# Mutating a minibinder against a YrbI family phosphatase

The target was 3-deoxy-D-manno-octulosonate 8-phosphate phosphatase (YrbI family) from an unclassified Hydrogenobaculum.

Target sequence: MNIKLFLSDIDGVLTDGKLYYTKNGEEIKAFNVLDGLGIKLLQSANIKFGVISGRHSEALINRLKELKIDIIYTGNHNKLDIYNKIKKDFALEDEEICYMGDDIVDIPILKRVGLSFAPSNAHDYVKGFCKYITKRQGGDGALREAIEHVLDLTGKLADILKSFDV

Starting binder sequence: SDDDERRREIRRDILEFLYRQRDQVLRNLRKLFDSGFDPGDPDERALWQMLQAQLAEVEALIDFLENNDDDDDADFFRFLRRRN

Modelled complex:
Amino acid sequence: MNIKLFLSDIDGVLTDGKLYYTKNGEEIKAFNVLDGLGIKLLQSANIKFGVISGRHSEALINRLKELKIDIIYTGNHNKLDIYNKIKKDFALEDEEICYMGDDIVDIPILKRVGLSFAPSNAHDYVKGFCKYITKRQGGDGALREAIEHVLDLTGKLADILKSFDV
Amino acid sequence: SDDDERRREIRRDILEFLYRQRDQVLRNLRKLFDSGFDPGDPDERALWQMLQAQLAEVEALIDFLENNDDDDDADFFRFLRRRN
């Protein structure tokens, strides 16, 4: 298996799917630090990470850039069109791509990728299109679990750990 | 060696990420406070507690990395994996 790109939805995967606001209406975006560390491990294994979200937020984009996320598409309702654009731009085949999603709008991508993931709290119908259902929920380490599964399956986690075994 | 250099680069990149994560949590705490945080409101109290727990977790990870420079970094990666 030769995975080169991990793509993810944001809401309901990197988050618990809830919206948090101050009384002044300012959005607070809460990310799990372990998911961020998972992304760093993935990048250390030379696998790119990207996001496709129908929702746009400047705070979200700024946070993704601080993580040095390789690919960011937000505010688009047609996720399959974006997926096909990414494949063309990076010269990738479906079998080289992972996708993690939680809702019906993710199904066109989940049906196509080489390795498909959903968090444990995803819609039951969506889970039926996924090769791996995480034990963890979105926002509570589900992305981290999926990333570690990819790193295990590709043998790249063993390579990373070997470089640290003294 | 090349493995030692790669290890140092990964460790530095992770620590830099943790510093940025801490800053982000602090900015979120600042937003809640500046909005007129009311600890008597159960929804605002729950949000405050969630952000404080996030801060505590990221600070523990930073402290581990900063205070274990001489330890085997394989223990660090095993530490990260124990949350699975």

All structures and binding changes here were computed, and none was confirmed by measurement.

## The hydrophobic surfaces around target F164 and L37

Round 1 made L32→E + F77→Y in the starting binder. L32 had grazed target T22 and I28, while F77 had nestled against target L41, I160, L161 and F164. For this variant, binding was expected to be far weaker. It could not be placed reliably, so its contacts were unknown, but both mutations probably brought polar groups to greasy surfaces. The starting design remained the current lead.

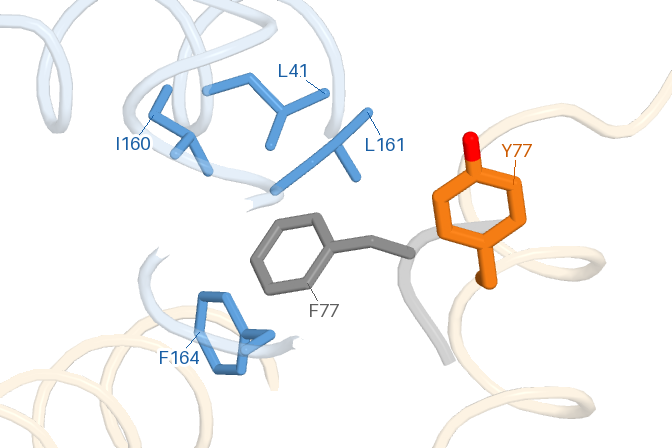
F77→Y, overlaid on the earlier pose, with the old side chain gray, the new one orange, and target L41, I160, L161 and F164 blue. The close-ups each come from a single predicted structure, whose polar contacts are dashed; a bond that most other predictions lack is treated as absent in the text.

Round 2 tried F17→L + D73→M + A74→V. F17 had covered target V33, G36, L37, K40 and L67, while D73 and, faintly, A74 had touched target F164. Predicted affinity fell relative to the current lead, and the mutations were dropped. V74 reached target L161 and F164, but L17 lost target V33, M73 found no steady partner, and binder D13 lost its salt bridge to target K40. Leucine may have filled the site less well than a ring.

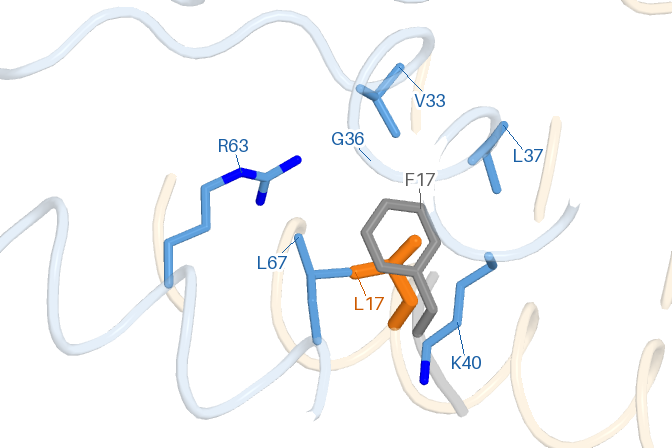
F17→L among target V33, G36, L37, K40 and L67.

## The loop around target I28 and the helix bearing R63

Round 3 combined L47→Q + L80→Q + R83→L. L47 had rested on target Y20 and I28, L80 on target L37, and R83 had skimmed target L34. The binder's modelled hold loosened sharply, no dependable pose emerged, and the variant was discarded. Turning two interface leucines into polar amides plausibly sacrificed hydrophobic burial.

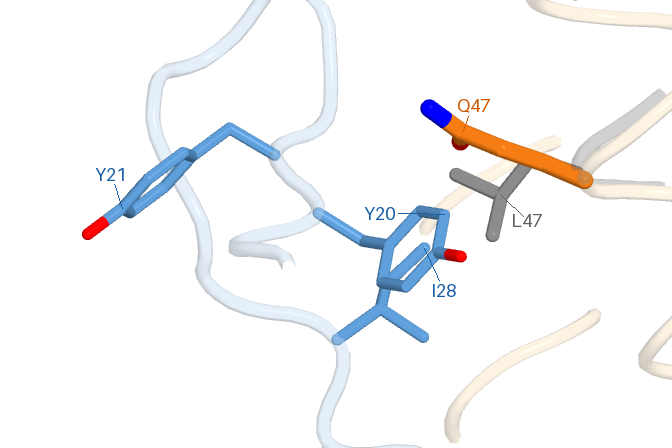
L47→Q beside target Y20, Y21 and I28.

Round 4 introduced Q24→Y + N28→M + Q54→D + N84→L. Q24 had touched target R63, and N28 had met target I28 and hydrogen-bonded to the K29 backbone. Binder Q54 and N84 had made only glancing contact. If these mutations were made, the prediction ran, binding would improve, and the variant became the current lead.

Y24 took over the bond to target K29 and lay against R63, while M28 offered target I28 a nonpolar partner. D54 hydrogen-bonded to the backbone of target V33, and L84 leaned on target R144 and E148. Added packing and backbone bonding probably helped, though no mutation could be credited alone.

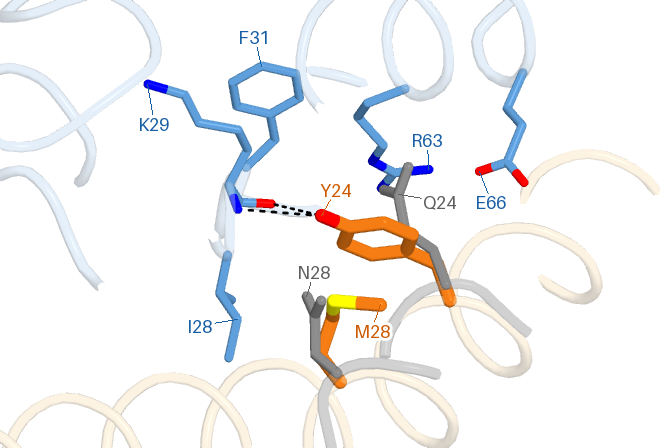
Q24→Y + N28→M with target I28, K29, F31 and R63.

Round 5 tested F17→W + R20→H + E44→W. F17 had occupied its site by target L37, R20 had sat near the like-charged target K68, and E44 had formed a salt bridge with target K23. Predicted binding went down steeply, so the current lead stood. W17 lost target V33 and L67, and H20 and W44 hardly reached the target. Tryptophan may have been too bulky at position 17, though the other mutations could have contributed.

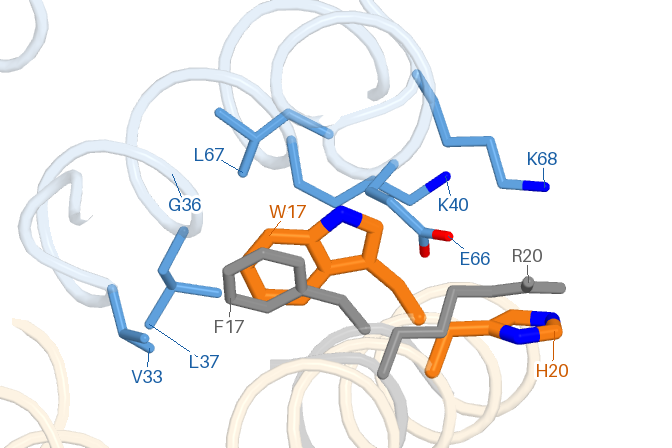
F17→W + R20→H near target V33, L37, K40, L67 and K68.

Round 6 made K31→L + S35→D + D72→S. K31 had brushed target T22 and E26, S35 had rested on target T22 and K23, and D72 had lacked a steady contact. Binding was expected to be stronger than the current lead's, and all three were carried forward. L31 and binder L32 settled on target I28, D35 hydrogen-bonded with target K23, and S72 stayed free. A fuller hydrophobic cluster and an anchored loop probably outweighed the loss of binder E44's salt bridge.

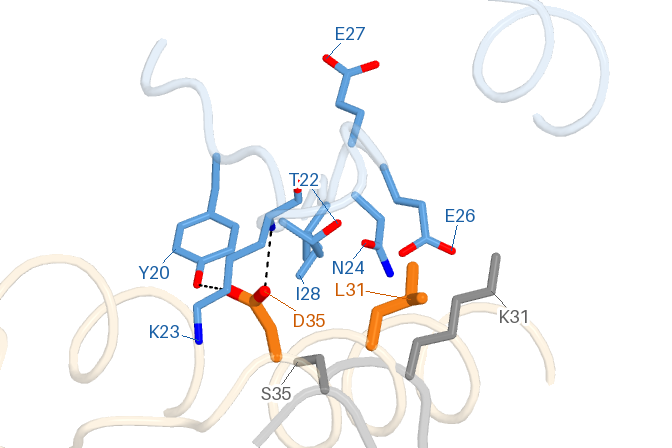
S35→D + K31→L along target Y20, T22, K23 and I28.

## Contacts across the three binder helices

Round 7 tried E16→F + L51→R + F77→H. E16 had grazed target K68, L51 had lain on target A30, and F77 on target F164. Computed affinity fell far below the current lead's, and the set was rejected. Without a trustworthy pose, the cause could only be inferred: two nonpolar contacts had become charged or polar. As in round 1, a more polar ring at position 77 accompanied a large loss.

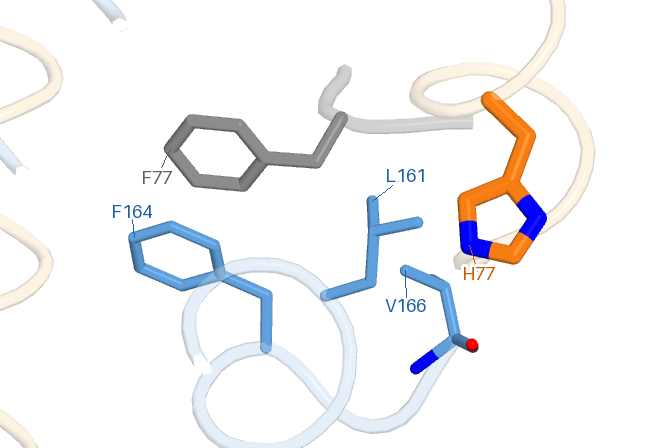
F77→H, overlaid on the earlier pose, beside target L161, F164 and V166.

Round 8 combined D13→E + R20→A + E44→Q + W48→H. D13 had regained its salt bridge to target K40, R20 still lay near target K68, and E44 and W48 had no steady partners. The modelled hold was essentially unchanged, and the current lead stayed. E13 lost the bridge, A20 only skimmed target R63 and E66, and Q44 and H48 remained free. Relieved repulsion may have offset lost attraction, or neither mattered much.

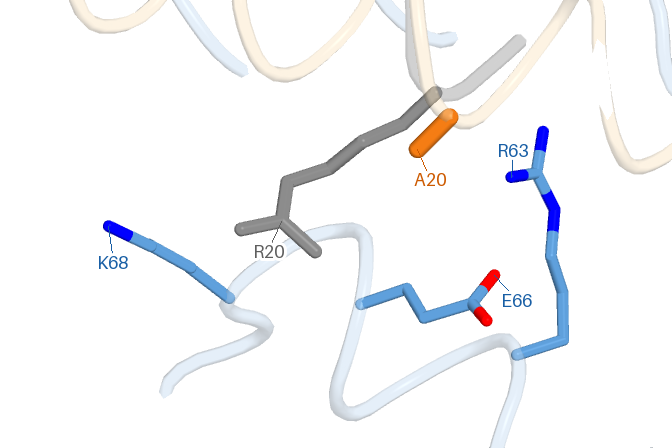
R20→A near target R63, E66 and K68.

Round 9 tested R30→Q + M50→R. R30 had made no lasting contact, whereas M50 had touched target D16 and A30. These mutations were predicted to leave binding about where it was, and were not kept. Q30 stayed unengaged, and R50 formed a salt bridge with target D16, but binder D13 lost its bridge to target K40. The exchange may have been roughly even.

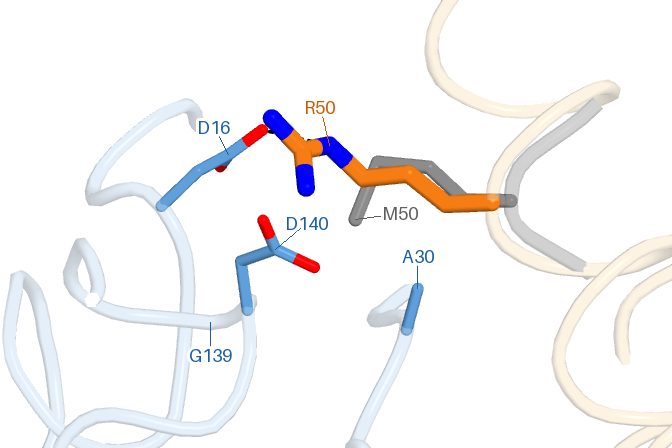
M50→R with target D16, A30, G139 and D140.

Round 10 introduced Q21→N + D73→L. Q21 had touched target V33 and hydrogen-bonded to target R63 and the F31 backbone, while D73 had no steady partner. Predicted binding went up, making this the current lead. N21 kept target V33 and R63 but gave up the backbone bond, and L73 settled against target F164. Covering that ring with leucine was a plausible source of the gain, though untested alone. Methionine had found no such contact in round 2, so shape or context may have mattered too.

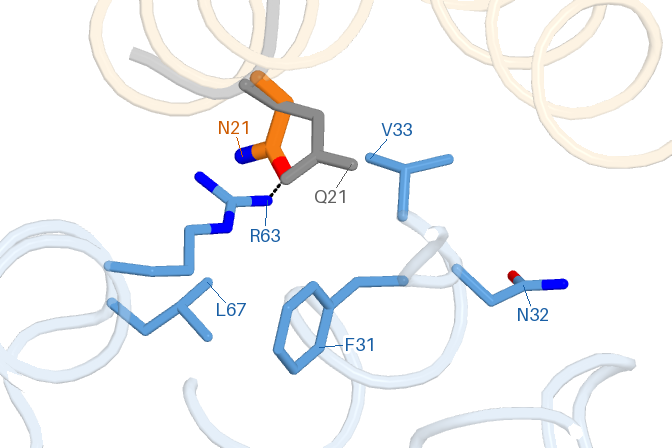
Q21→N beside target F31, N32, V33 and R63.

Round 11 made F17→G + L84→E. F17 had pressed against target G36, L37, K40 and L67, and L84 against target R144 and E148. Binding was expected to be much weaker than the current lead's, and the pair was dropped. Neither new residue held a steady contact. Glycine probably left a gap and may have destabilized the helix, while glutamate formed no salt bridge with target R144 to repay the lost packing.

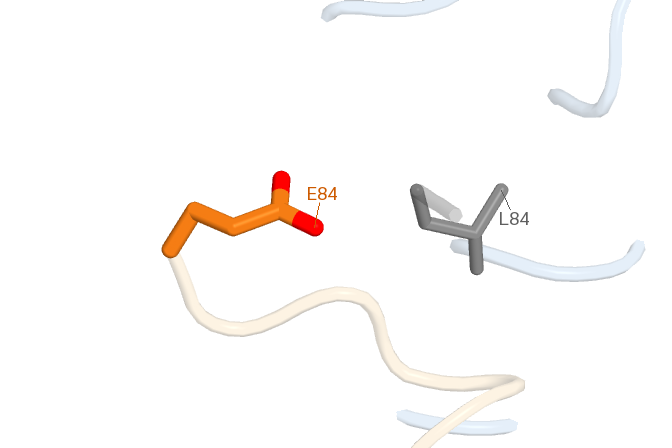
L84→E, with the old binder overlaid on the new pose and no target residue near enough to draw.

## The target's C-terminal tail and the loops around D16 and I28

Round 12 tried D4→R + R7→N + E44→Q + M50→R. D4 had been free, R7 had engaged target V166, E44 had touched target Y20, and M50 had lain against target D16, A30 and G139. Predicted affinity rose, and the variant became the current lead.

R4 took over the packing and backbone bond at target V166, N7 bonded to the backbone of target F164, and Q44 stayed on target Y20. R50 bridged target D16 and D140 and bonded to the G139 backbone. Arginine suited that acidic pair, but M50→R had brought no net gain in round 9, so the tail contacts or the changed background probably mattered.

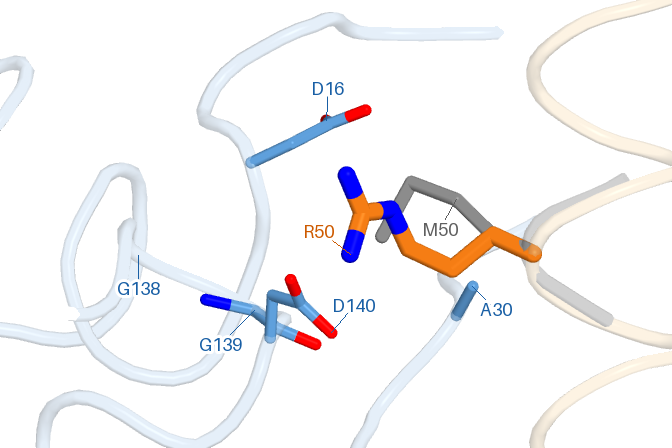
M50→R among target D16, A30, G138, G139 and D140.

Round 13 combined D3→A + R20→A + A46→N. D3 had touched target V166, R20 had remained near target K68, and A46 had been unengaged. The computed hold was about the same, so the current lead was retained. N46 hydrogen-bonded to target D16, both alanines made only faint contact, and binder R50 lost its bridge to target D140. Binder R78 gained one to target D165, suggesting that polar contacts had merely been traded.

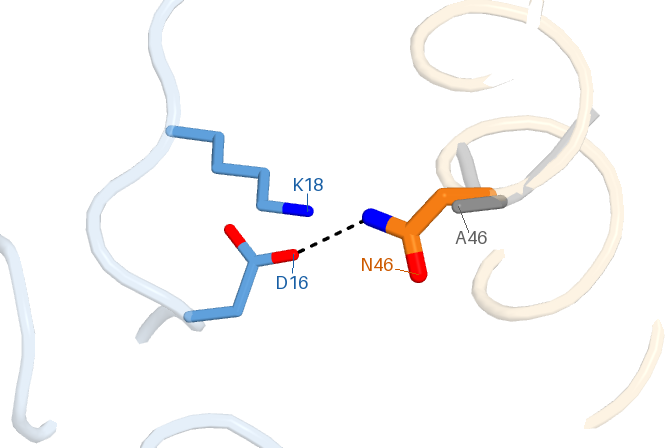
A46→N near target D16 and K18.

Round 14 tested L31→A + Q44→M + D71→E. L31 had rested on target I28, Q44 on target Y20, and D71 had brushed target V166. If made, these mutations would be expected to compromise binding, and they were set aside. A31 and M44 kept the same partners, E71 had none, and binder R6 lost its bond to the backbone of target S163. The contacts did not clearly explain the loss, although alanine presumably covered less of target I28.

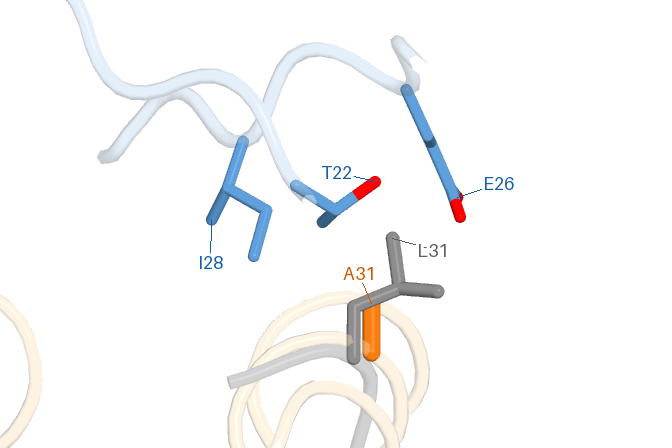
L31→A beside target T22, E26 and I28.

Round 15 introduced N7→M + L31→H + R50→S. N7 had bonded to the backbone of target F164, L31 had covered target I28, and R50 had engaged target D16, G139 and D140. Predicted binding went down sharply, and the current lead stood. M7 lay along target S163, F164 and V166 without the hydrogen bond, H31 still met target I28, and S50 only grazed target A30. Lost polar anchors and a less greasy position 31 probably shared the blame.

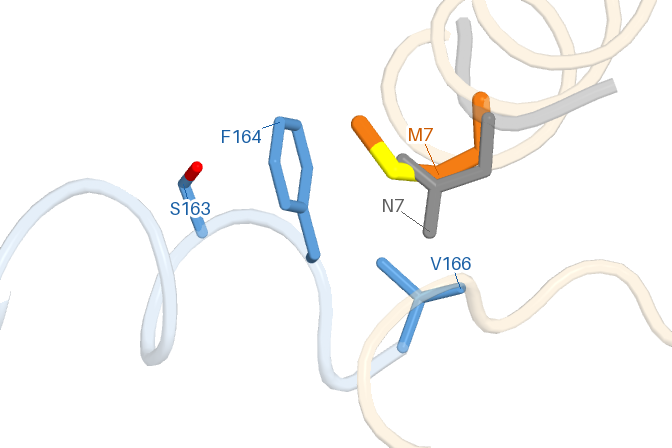
N7→M against target S163, F164 and V166.

## The whole interface

The best design came from round 12 and carried the mutations of rounds 4, 6, 10 and 12. It was predicted to bind far better than the start, with a confidently modelled interface.

Final binder sequence: SDDRERNREIRRDILEFLYRNRDYVLRMLRLLFDDGFDPGDPDQRALWQRLQADLAEVEALIDFLENNDDDSLADFFRFLRRRL

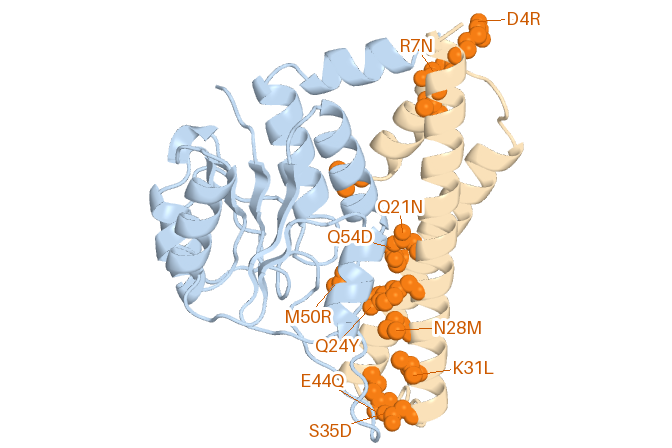
The final complex, with the target pale blue, the binder pale orange, and side chains that differ from the start as orange spheres.

Because mutations always came in groups, single-position preferences remained inferences. The predictions favored phenylalanine at binder position 17, against target L37 and L67, and at 77, joined by binder L73 on target F164. They also favored nonpolar side chains at binder positions 28, 31, 32 and 47 around target I28, with leucines at binder 51, 80 and 84.

Around that core, the favored polar groups often reached the target's backbone: binder Y24 to target K29, D35 to K23, D54 to V33, and R4 and N7 to the tail. Binder R50 complemented the acidic target D16 and D140. Trading exposed salt bridges made little predicted difference. The predictions disfavored sets that resized binder F17, made hydrophobic contacts smaller or more polar, or removed the anchors at binder positions 7 and 50.